# Designing a minibinder for an Actinomadura barstar domain protein

The target is a barstar (barnase inhibitor) domain-containing protein from Actinomadura.

Target sequence: MIASGGGRPGPGERGAHDLRGDDVDANRALTELIEGRLAPGVYQWRTPPVPGAVGDTGWTGRAEEAGLRAFHLDGRRARDKESFLRLCADVFEMPGAPPGDWDVLGDGLADLSWTPAKSGYLVLYESWSELADADQRSLRAVLDVFARAVKAWRDTSTPMTVLMSSVGVEVAGVPRLA

Starting binder: NFPKFTKEQLKEIAKFLKKRNTYFLFDEDGDDGQDEFEDALAYIAEYDPELFKKLMEFIKEILNQ

Predicted complex (target, then binder):
Amino acid sequence: MIASGGGRPGPGERGAHDLRGDDVDANRALTELIEGRLAPGVYQWRTPPVPGAVGDTGWTGRAEEAGLRAFHLDGRRARDKESFLRLCADVFEMPGAPPGDWDVLGDGLADLSWTPAKSGYLVLYESWSELADADQRSLRAVLDVFARAVKAWRDTSTPMTVLMSSVGVEVAGVPRLA
Amino acid sequence: NFPKFTKEQLKEIAKFLKKRNTYFLFDEDGDDGQDEFEDALAYIAEYDPELFKKLMEFIKEILNQ
Repeated sequence: MIASGGGRPGPGERGAHDLRGDDVDANRALTELIEGRLAPGVYQWRTPPVPGAVGDTGWTGRAEEAGLRAFHLDGRRARDKESFLRLCADVFEMPGAPPGDWDVLGDGLADLSWTPAKSGYLVLYESWSELADADQRSLRAVLDVFARAVKAWRDTSTPMTVLMSSVGVEVAGVPRLA
Repeated sequence: NFPKFTKEQLKEIAKFLKKRNTYFLFDEDGDDGQDEFEDALAYIAEYDPELFKKLMEFIKEILNQ
């Protein structure tokens, strides 16, 4: 049953601010996460983030000051399984060879001992539709890997949250932030 | 509630939704995609009732083949 508590998370959909909300929604979601008001999970937002705005000079600094270890997966770099695994090896700074399969990636994301966080992990996966359009099976697997990783860190002192966005599209079944 | 779809039917549903900027993803190599479909349908019903209606009409067409 779709619960009423989750059924109206976006009250602004009736107002004008949803129509003007690209930058506001992304900034609000990041603020909620940094201030600890967003429950750990895998989420998406409909409005695209500004790619450079979440790079190493803006929100990454804010997140790191709040004790979050932040990772930016630029989905334009990954259009198949092998390129996604190499992207993860690069971004998560994985030791040794890049993961050879989804299970090894999942083990790595549940570990991260080589890059510890103070209060939590944050993963931003932008432009996920690049993978979806070229290799839909792999995006399905990625969603499962992210769900596994979020679960592994839930109830620890450093929970993980994954935020996904892609211009103009959404994944059915991944909760919206707004 | 829902009929059990074949994997081929789920692919047709995914194609229908993709044309409408909505990705329905299921494990094509697993036992079934029914749980993923039910989660996707609940999501669509909650957030996009217009698409939900169109999807139900499309599903009727698939089941009459």

Every structure and effect here is computed by a prediction model rather than measured.

## Round 1: D29E/E36A

Is the predicted effect of D29E/E36A on affinity positive, negative, or null?

Result: Null. In the binder's loop, Glu29 keeps the salt bridge Asp29 made with target Arg137. In its second helix, Ala36 gives up a faint touch on target Arg140, which now pairs with binder Asp32. The starting design remains the running best.

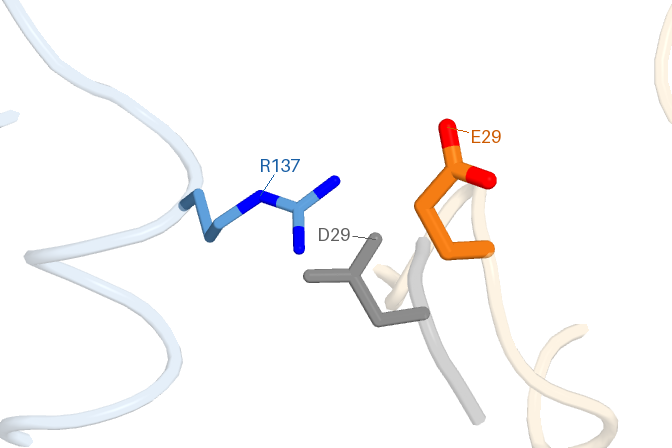
D29E beside target Arg137, with the old side chain gray, the new one orange and target residues blue. Only one of the repeated predictions is pictured each time, with dashes for its possible hydrogen bonds; the discussion ignores those that don't recur across predictions.

## Round 2: Y23I/D27Q

Does Y23I/D27Q sacrifice predicted binding strength?

Result: Yes, so it is dropped. The binder's loop residue Tyr23 lies against target Trp128, Ala132, Asp133 and Val169 and hydrogen-bonds to Asp133. Isoleucine keeps the backbone hydrogen bonds to target Glu170 and Ala172 and adds Val171, but loses Ala132 and Asp133. Binder Lys18 also loses its salt bridge to Asp133. Gln27's closer contact with target Arg140 apparently cannot compensate.

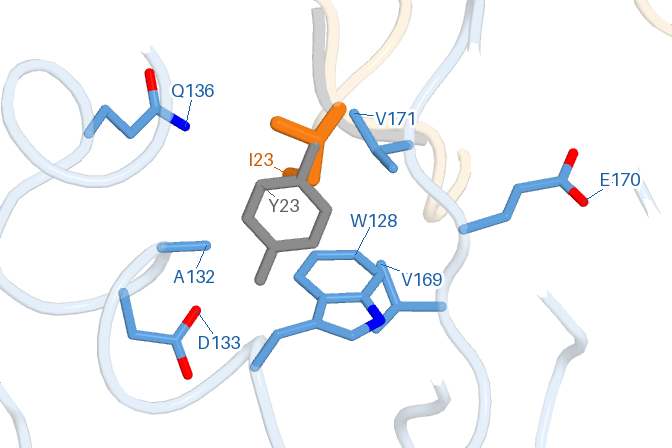
Y23I among target Trp128, Ala132, Asp133 and Val169.

## Round 3: L25W/A42F

Is predicted binding preserved, improved, or reduced following L25W/A42F?

Result: Reduced, and neither change is kept. The binder's loop residue Leu25 nestles among target Gln136, Leu139 and Arg140. Tryptophan also reaches target Val171 but loses the backbone hydrogen bond to Arg140, perhaps because its bulk shifts the loop. Binder position 42 makes no lasting target contact either way.

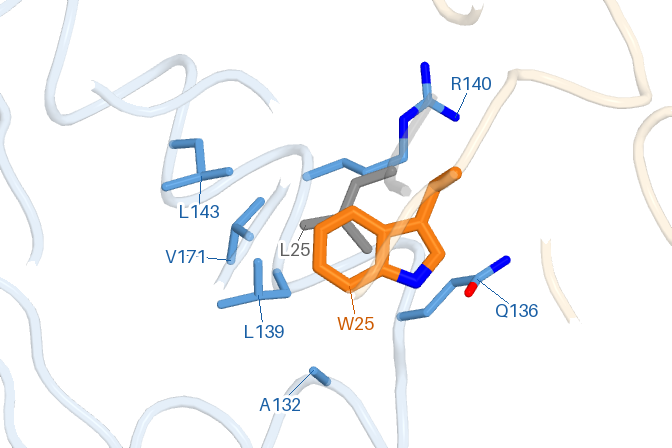
L25W beside target Gln136, Leu139, Arg140 and Val171.

## Round 4: K18T/Y43M

Going by predicted binding, would I regret ordering K18T/Y43M?

Result: Probably; it gets worse, so we move on without it. In the binder's first helix, short, neutral Thr18 cannot replace lysine's salt bridge to target Asp133. In the second, Met43 retains only target Gly173 and Val174, forfeiting tyrosine's hydrogen bonds to Gln44, Glu170 and Arg176. Either loss could be responsible.

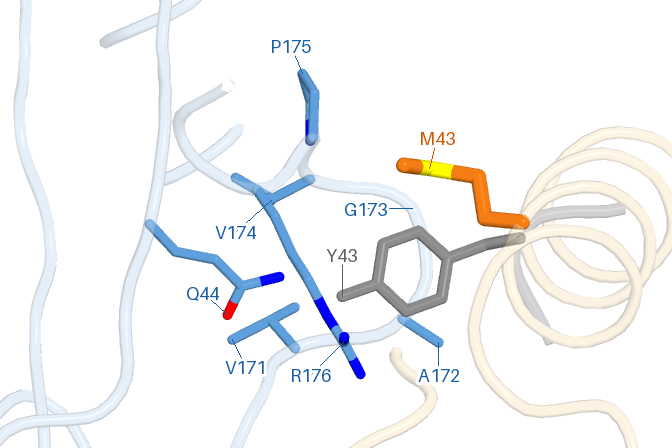
Y43M near target Gln44, Gly173, Val174 and Arg176.

## Round 5: Y23Q/L25I

A quick check on Y23Q/L25I: predicted gain, loss, or wash?

Result: Loss, and the pair is discarded. Binder Gln23 still hydrogen-bonds to target Asp133 but no longer covers Ala132 or Val169, while Ile25 reproduces leucine's contacts. This suggests that a polar tip cannot stand in for the whole tyrosine.

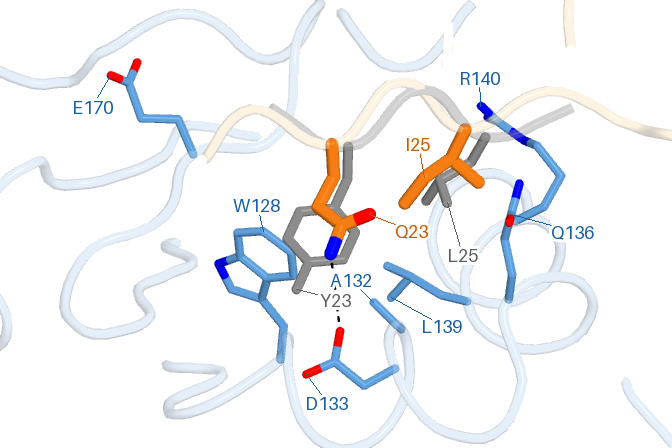
Y23Q/L25I with target Trp128, Asp133, Leu139 and Arg140.

## Round 6: Y23I/Y43W

Does Y23I/Y43W improve the modelled fit to the target?

Result: No, predicted binding is about unchanged, as is the running best. Binder Ile23 again loses target Ala132 and Asp133. Trp43 lies along target Glu170, Ala172 and Gly173, trading tyrosine's hydrogen bonds for one to the Val174 backbone. Tryptophan may be offsetting a cost of Ile23, though round 2 also carried D27Q.

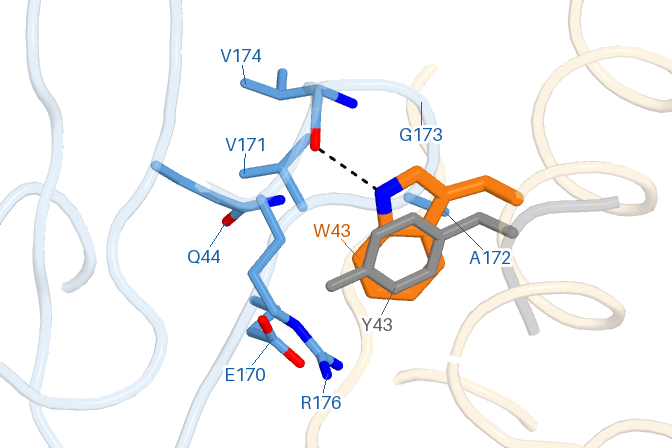
Y43W alongside target Glu170, Ala172, Gly173 and Val174.

## Round 7: T22V/D39E

Is T22V/D39E expected to have a positive, negative, or null effect on affinity?

Result: Positive, making this the running best. In the binder's loop, Val22 keeps threonine's contact with target Ala172 and adds Glu170; a methyl in place of a hydroxyl plausibly suits the nonpolar alanine. Helix residue Glu39, like aspartate before it, only grazes target Gly173. Binder Tyr47 also gains a hydrogen bond to the backbone of target Arg176. The two changes cannot be credited separately.

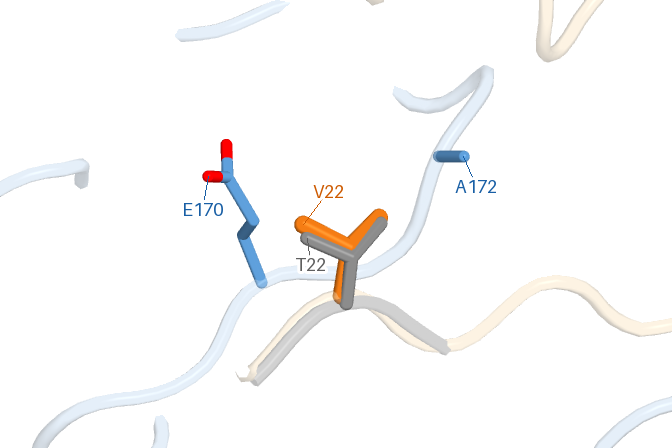
T22V next to target Glu170 and Ala172.

## Round 8: Y43W/Y47A

Does Y43W/Y47A give up modelled binding strength?

Result: No, it improves, and both changes join the running best. Binder Trp43 spreads its broad ring over target Glu170, Ala172, Gly173 and Arg176 and hydrogen-bonds to the Val174 backbone. One helical turn away, Ala47 surrenders tyrosine's hold on Arg176. Removing that ring may let tryptophan settle, but neither change is tested alone.

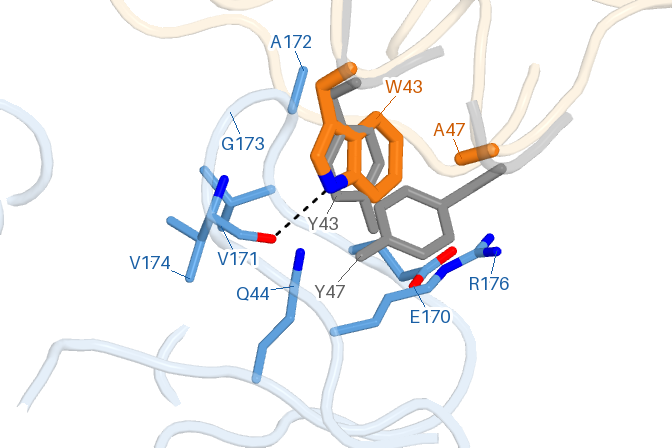
Y43W/Y47A with target Glu170, Ala172, Val174 and Arg176.

## Round 9: F24T/E28Q

After F24T/E28Q, is modelled binding preserved, improved, or reduced?

Result: Reduced, so the pair is set aside. In the binder's loop, Thr24 keeps the backbone hydrogen bond to target Gln136, but uncharged Gln28 loses the salt bridge to Arg137. Binder Leu25 also slips off Gln136 and Leu139, so a disturbed loop may matter as much as the missing charge.

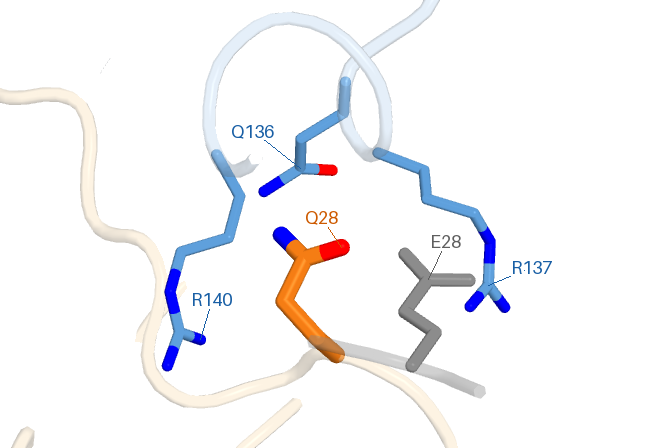
E28Q near target Gln136, Arg137 and Arg140.

## Round 10: E39I/A47G

Is E39I/A47G an order I'd regret, judging by predicted binding?

Result: Not really; it is about the same, and the running best stands. Binder Ile39 loosens glutamate's contact with target Gly173, and Gly47, like alanine, only skims target Arg176. Neither side chain seems essential.

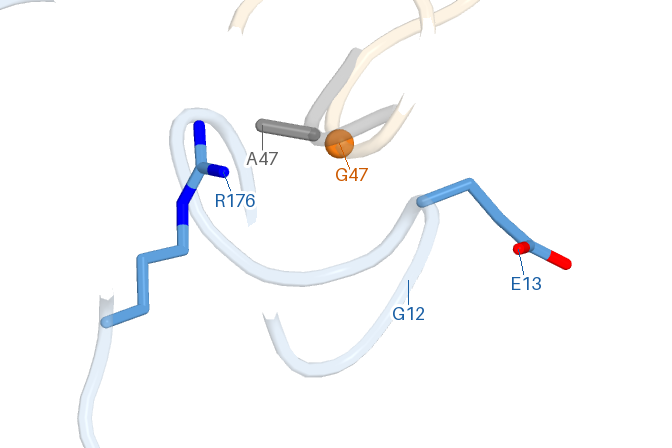
A47G near target Gly12, Glu13 and Arg176, with the old binder laid onto the new pose.

## Round 11: L25I/A47E

Does L25I/A47E come out as a computed gain, loss, or wash?

Result: Wash, so nothing carries forward. Binder Ile25, another branched aliphatic residue, preserves leucine's contacts and adds target Leu143. Glu47 forms a salt bridge with target Arg176, yet the pair brings no net benefit.

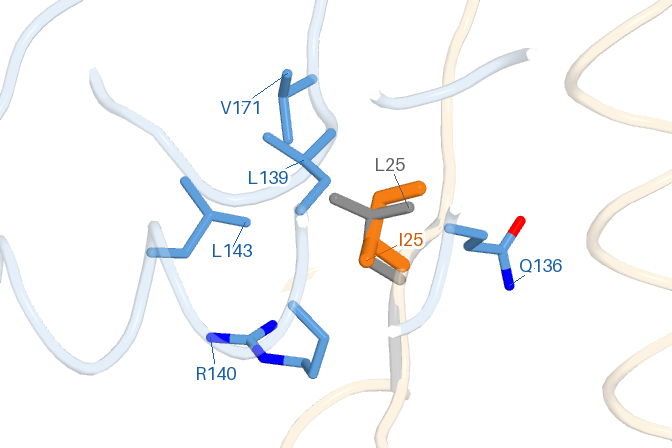
L25I among target Gln136, Leu139, Arg140 and Leu143.

## Round 12: L25F/A47Q

Does L25F/A47Q improve predicted complementarity with the target?

Result: No, predicted binding worsens, and we leave it behind. Binder Phe25 reaches further, to target Ala132, Leu143 and Val171, but like tryptophan it loses the backbone hydrogen bond to Arg140. Gln47 hydrogen-bonds to target Arg176, while binder Trp43 loses touch with that arginine. Wider contact need not mean a better fit.

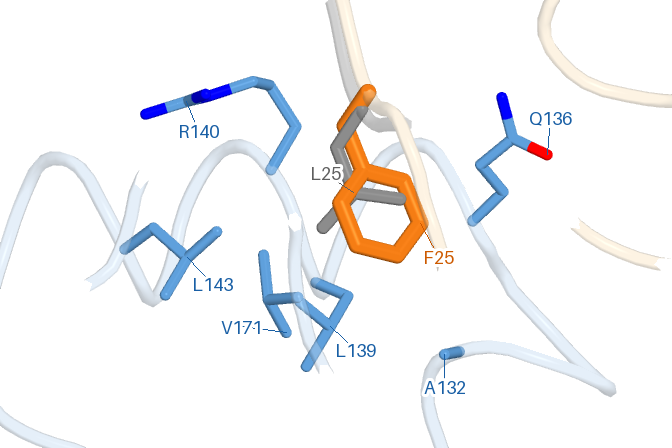
L25F among target Ala132, Leu139, Arg140, Leu143 and Val171.

## Round 13: E28D/E36F

Is the computed effect of E28D/E36F on affinity positive, negative, or null?

Result: Null, leaving the running best in place. The binder's shorter Asp28 leaves target Arg137 to hydrogen-bond with Gln136, and binder Asp27 takes over the salt bridge. Phe36 leans on target Arg140. The acidic loop seems able to reassign its partners.

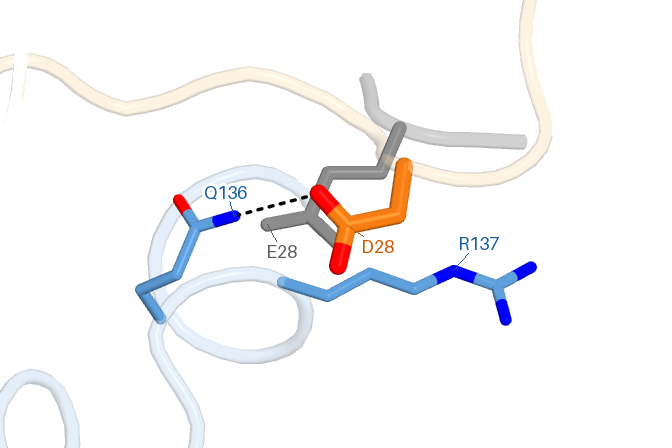
E28D beside target Gln136 and Arg137.

## Round 14: Y23L/E36V

Is predicted binding strength sacrificed by Y23L/E36V?

Result: Yes, and it is not adopted. Binder Leu23 still meets target Trp128 and Val169 but loses Ala132 and, lacking a hydroxyl, the hydrogen bond to Asp133. Binder Lys18 lets go of Asp133 too. Val36 stays at the fringe of target Arg140, making position 23 the likelier cause.

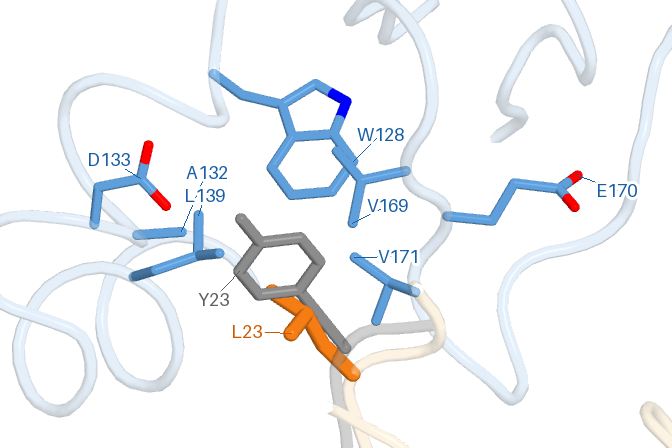
Y23L with target Trp128, Ala132, Asp133 and Val169.

## Round 15: D29S/W43T

Should we expect binding to be preserved, improved, or reduced by D29S/W43T?

Result: Preserved in the prediction, so the running best holds. Binder Ser29 hydrogen-bonds to target Arg137 in place of a salt bridge, and Glu28's bridge disappears too. Thr43 hydrogen-bonds to the backbone of target Gly173 and touches Val174 and Pro175. Bonding to this target loop's backbone may matter more than size, but the contacts do not fully explain the tolerance.

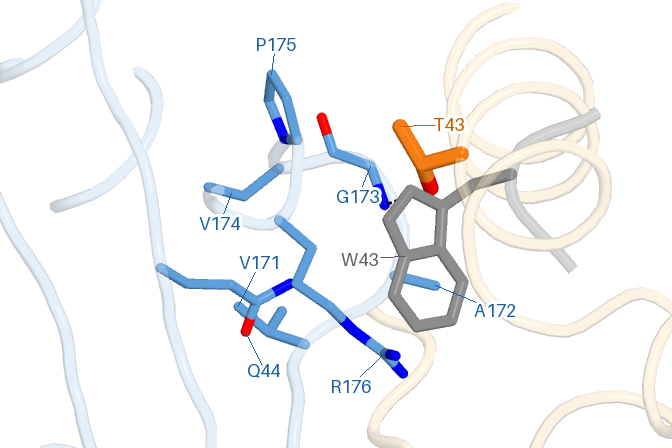
W43T beside target Gly173, Val174 and Pro175.

## Round 16: N21F/L25H

Would the binding prediction make me regret ordering N21F/L25H?

Result: Very probably; it is far worse, and the pair is dropped. In the binder's loop, Phe21 keeps asparagine's contacts with target Val169 and Glu170. His25 puts a polar ring beside nonpolar target Leu139 and loses the backbone hydrogen bond to Arg140. That mismatch is a plausible cause, though Phe21 may contribute.

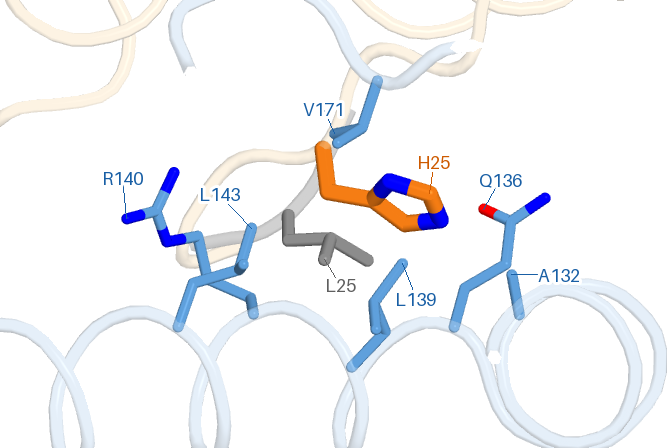
L25H near target Gln136, Leu139 and Arg140.

## Round 17: F26V/A47M

And F26V/A47M: a predicted gain, loss, or wash?

Result: Loss, so neither change stays. Binder Met47 settles against target Arg176, while Trp43 loses that contact. Binder position 26 hardly meets the target before or after, yet nearby Glu28 separates from target Arg137. Phe26 may help shape the loop.

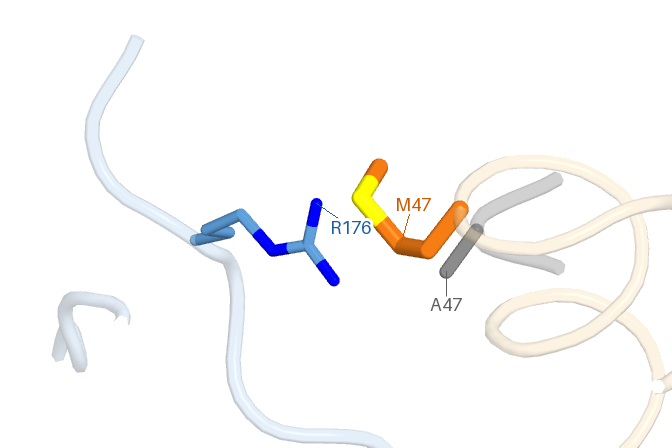
A47M next to target Arg176.

## Round 18: Y23L/E36H

Does Y23L/E36H make for a better modelled interface?

Result: No, predicted binding worsens, and the running best is retained. Binder His36 rests on target Arg140, but Leu23 again loses target Ala132 and Asp133, and Lys18's salt bridge goes too. The same decline with a different residue at 36 points toward the missing tyrosine.

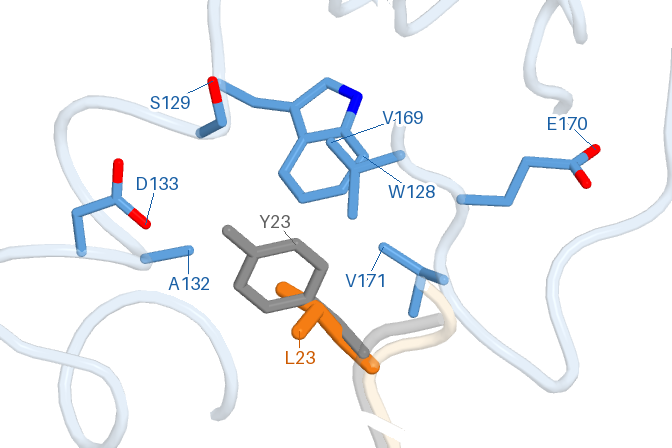
Y23L near target Trp128, Asp133 and Val169.

## What this target wants

The best design, from round 8, carries T22V/D39E/Y43W/Y47A. Its interface is confidently modelled, and it is predicted to bind far better than the start.

Final binder: NFPKFTKEQLKEIAKFLKKRNVYFLFDEDGDDGQDEFEEALAWIAEADPELFKKLMEFIKEILNQ

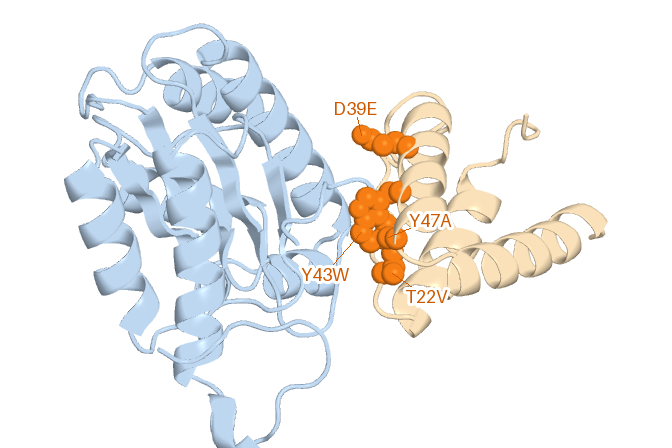
The final complex, target pale blue and binder pale orange, with side chains that differ from the start as orange spheres.

The predictions favor a binder loop whose backbone, at positions 21 and 23, pairs with target Glu170 and Ala172. They favor tyrosine at 23, with a ring for target Trp128, Ala132 and Val169 and a hydroxyl for Asp133, which binder Lys18 also engages. At 25 they favor leucine or isoleucine against target Leu139, preserving the backbone hydrogen bond to Arg140.

In the second helix, they favor Trp43 along the target's 170–176 loop together with a small residue at 47, although Thr43 is tolerated alongside Ser29. Val22 and Glu39 are favored as a pair. Acidic loop residues suit target Arg137, but their exact arrangement appears flexible.

The predictions argue against rings at 25 and against replacing Tyr23, and more tentatively against replacing Phe24 or Phe26. Extra contacts from binder positions 36 and 47 bring no predicted gain in the combinations tried.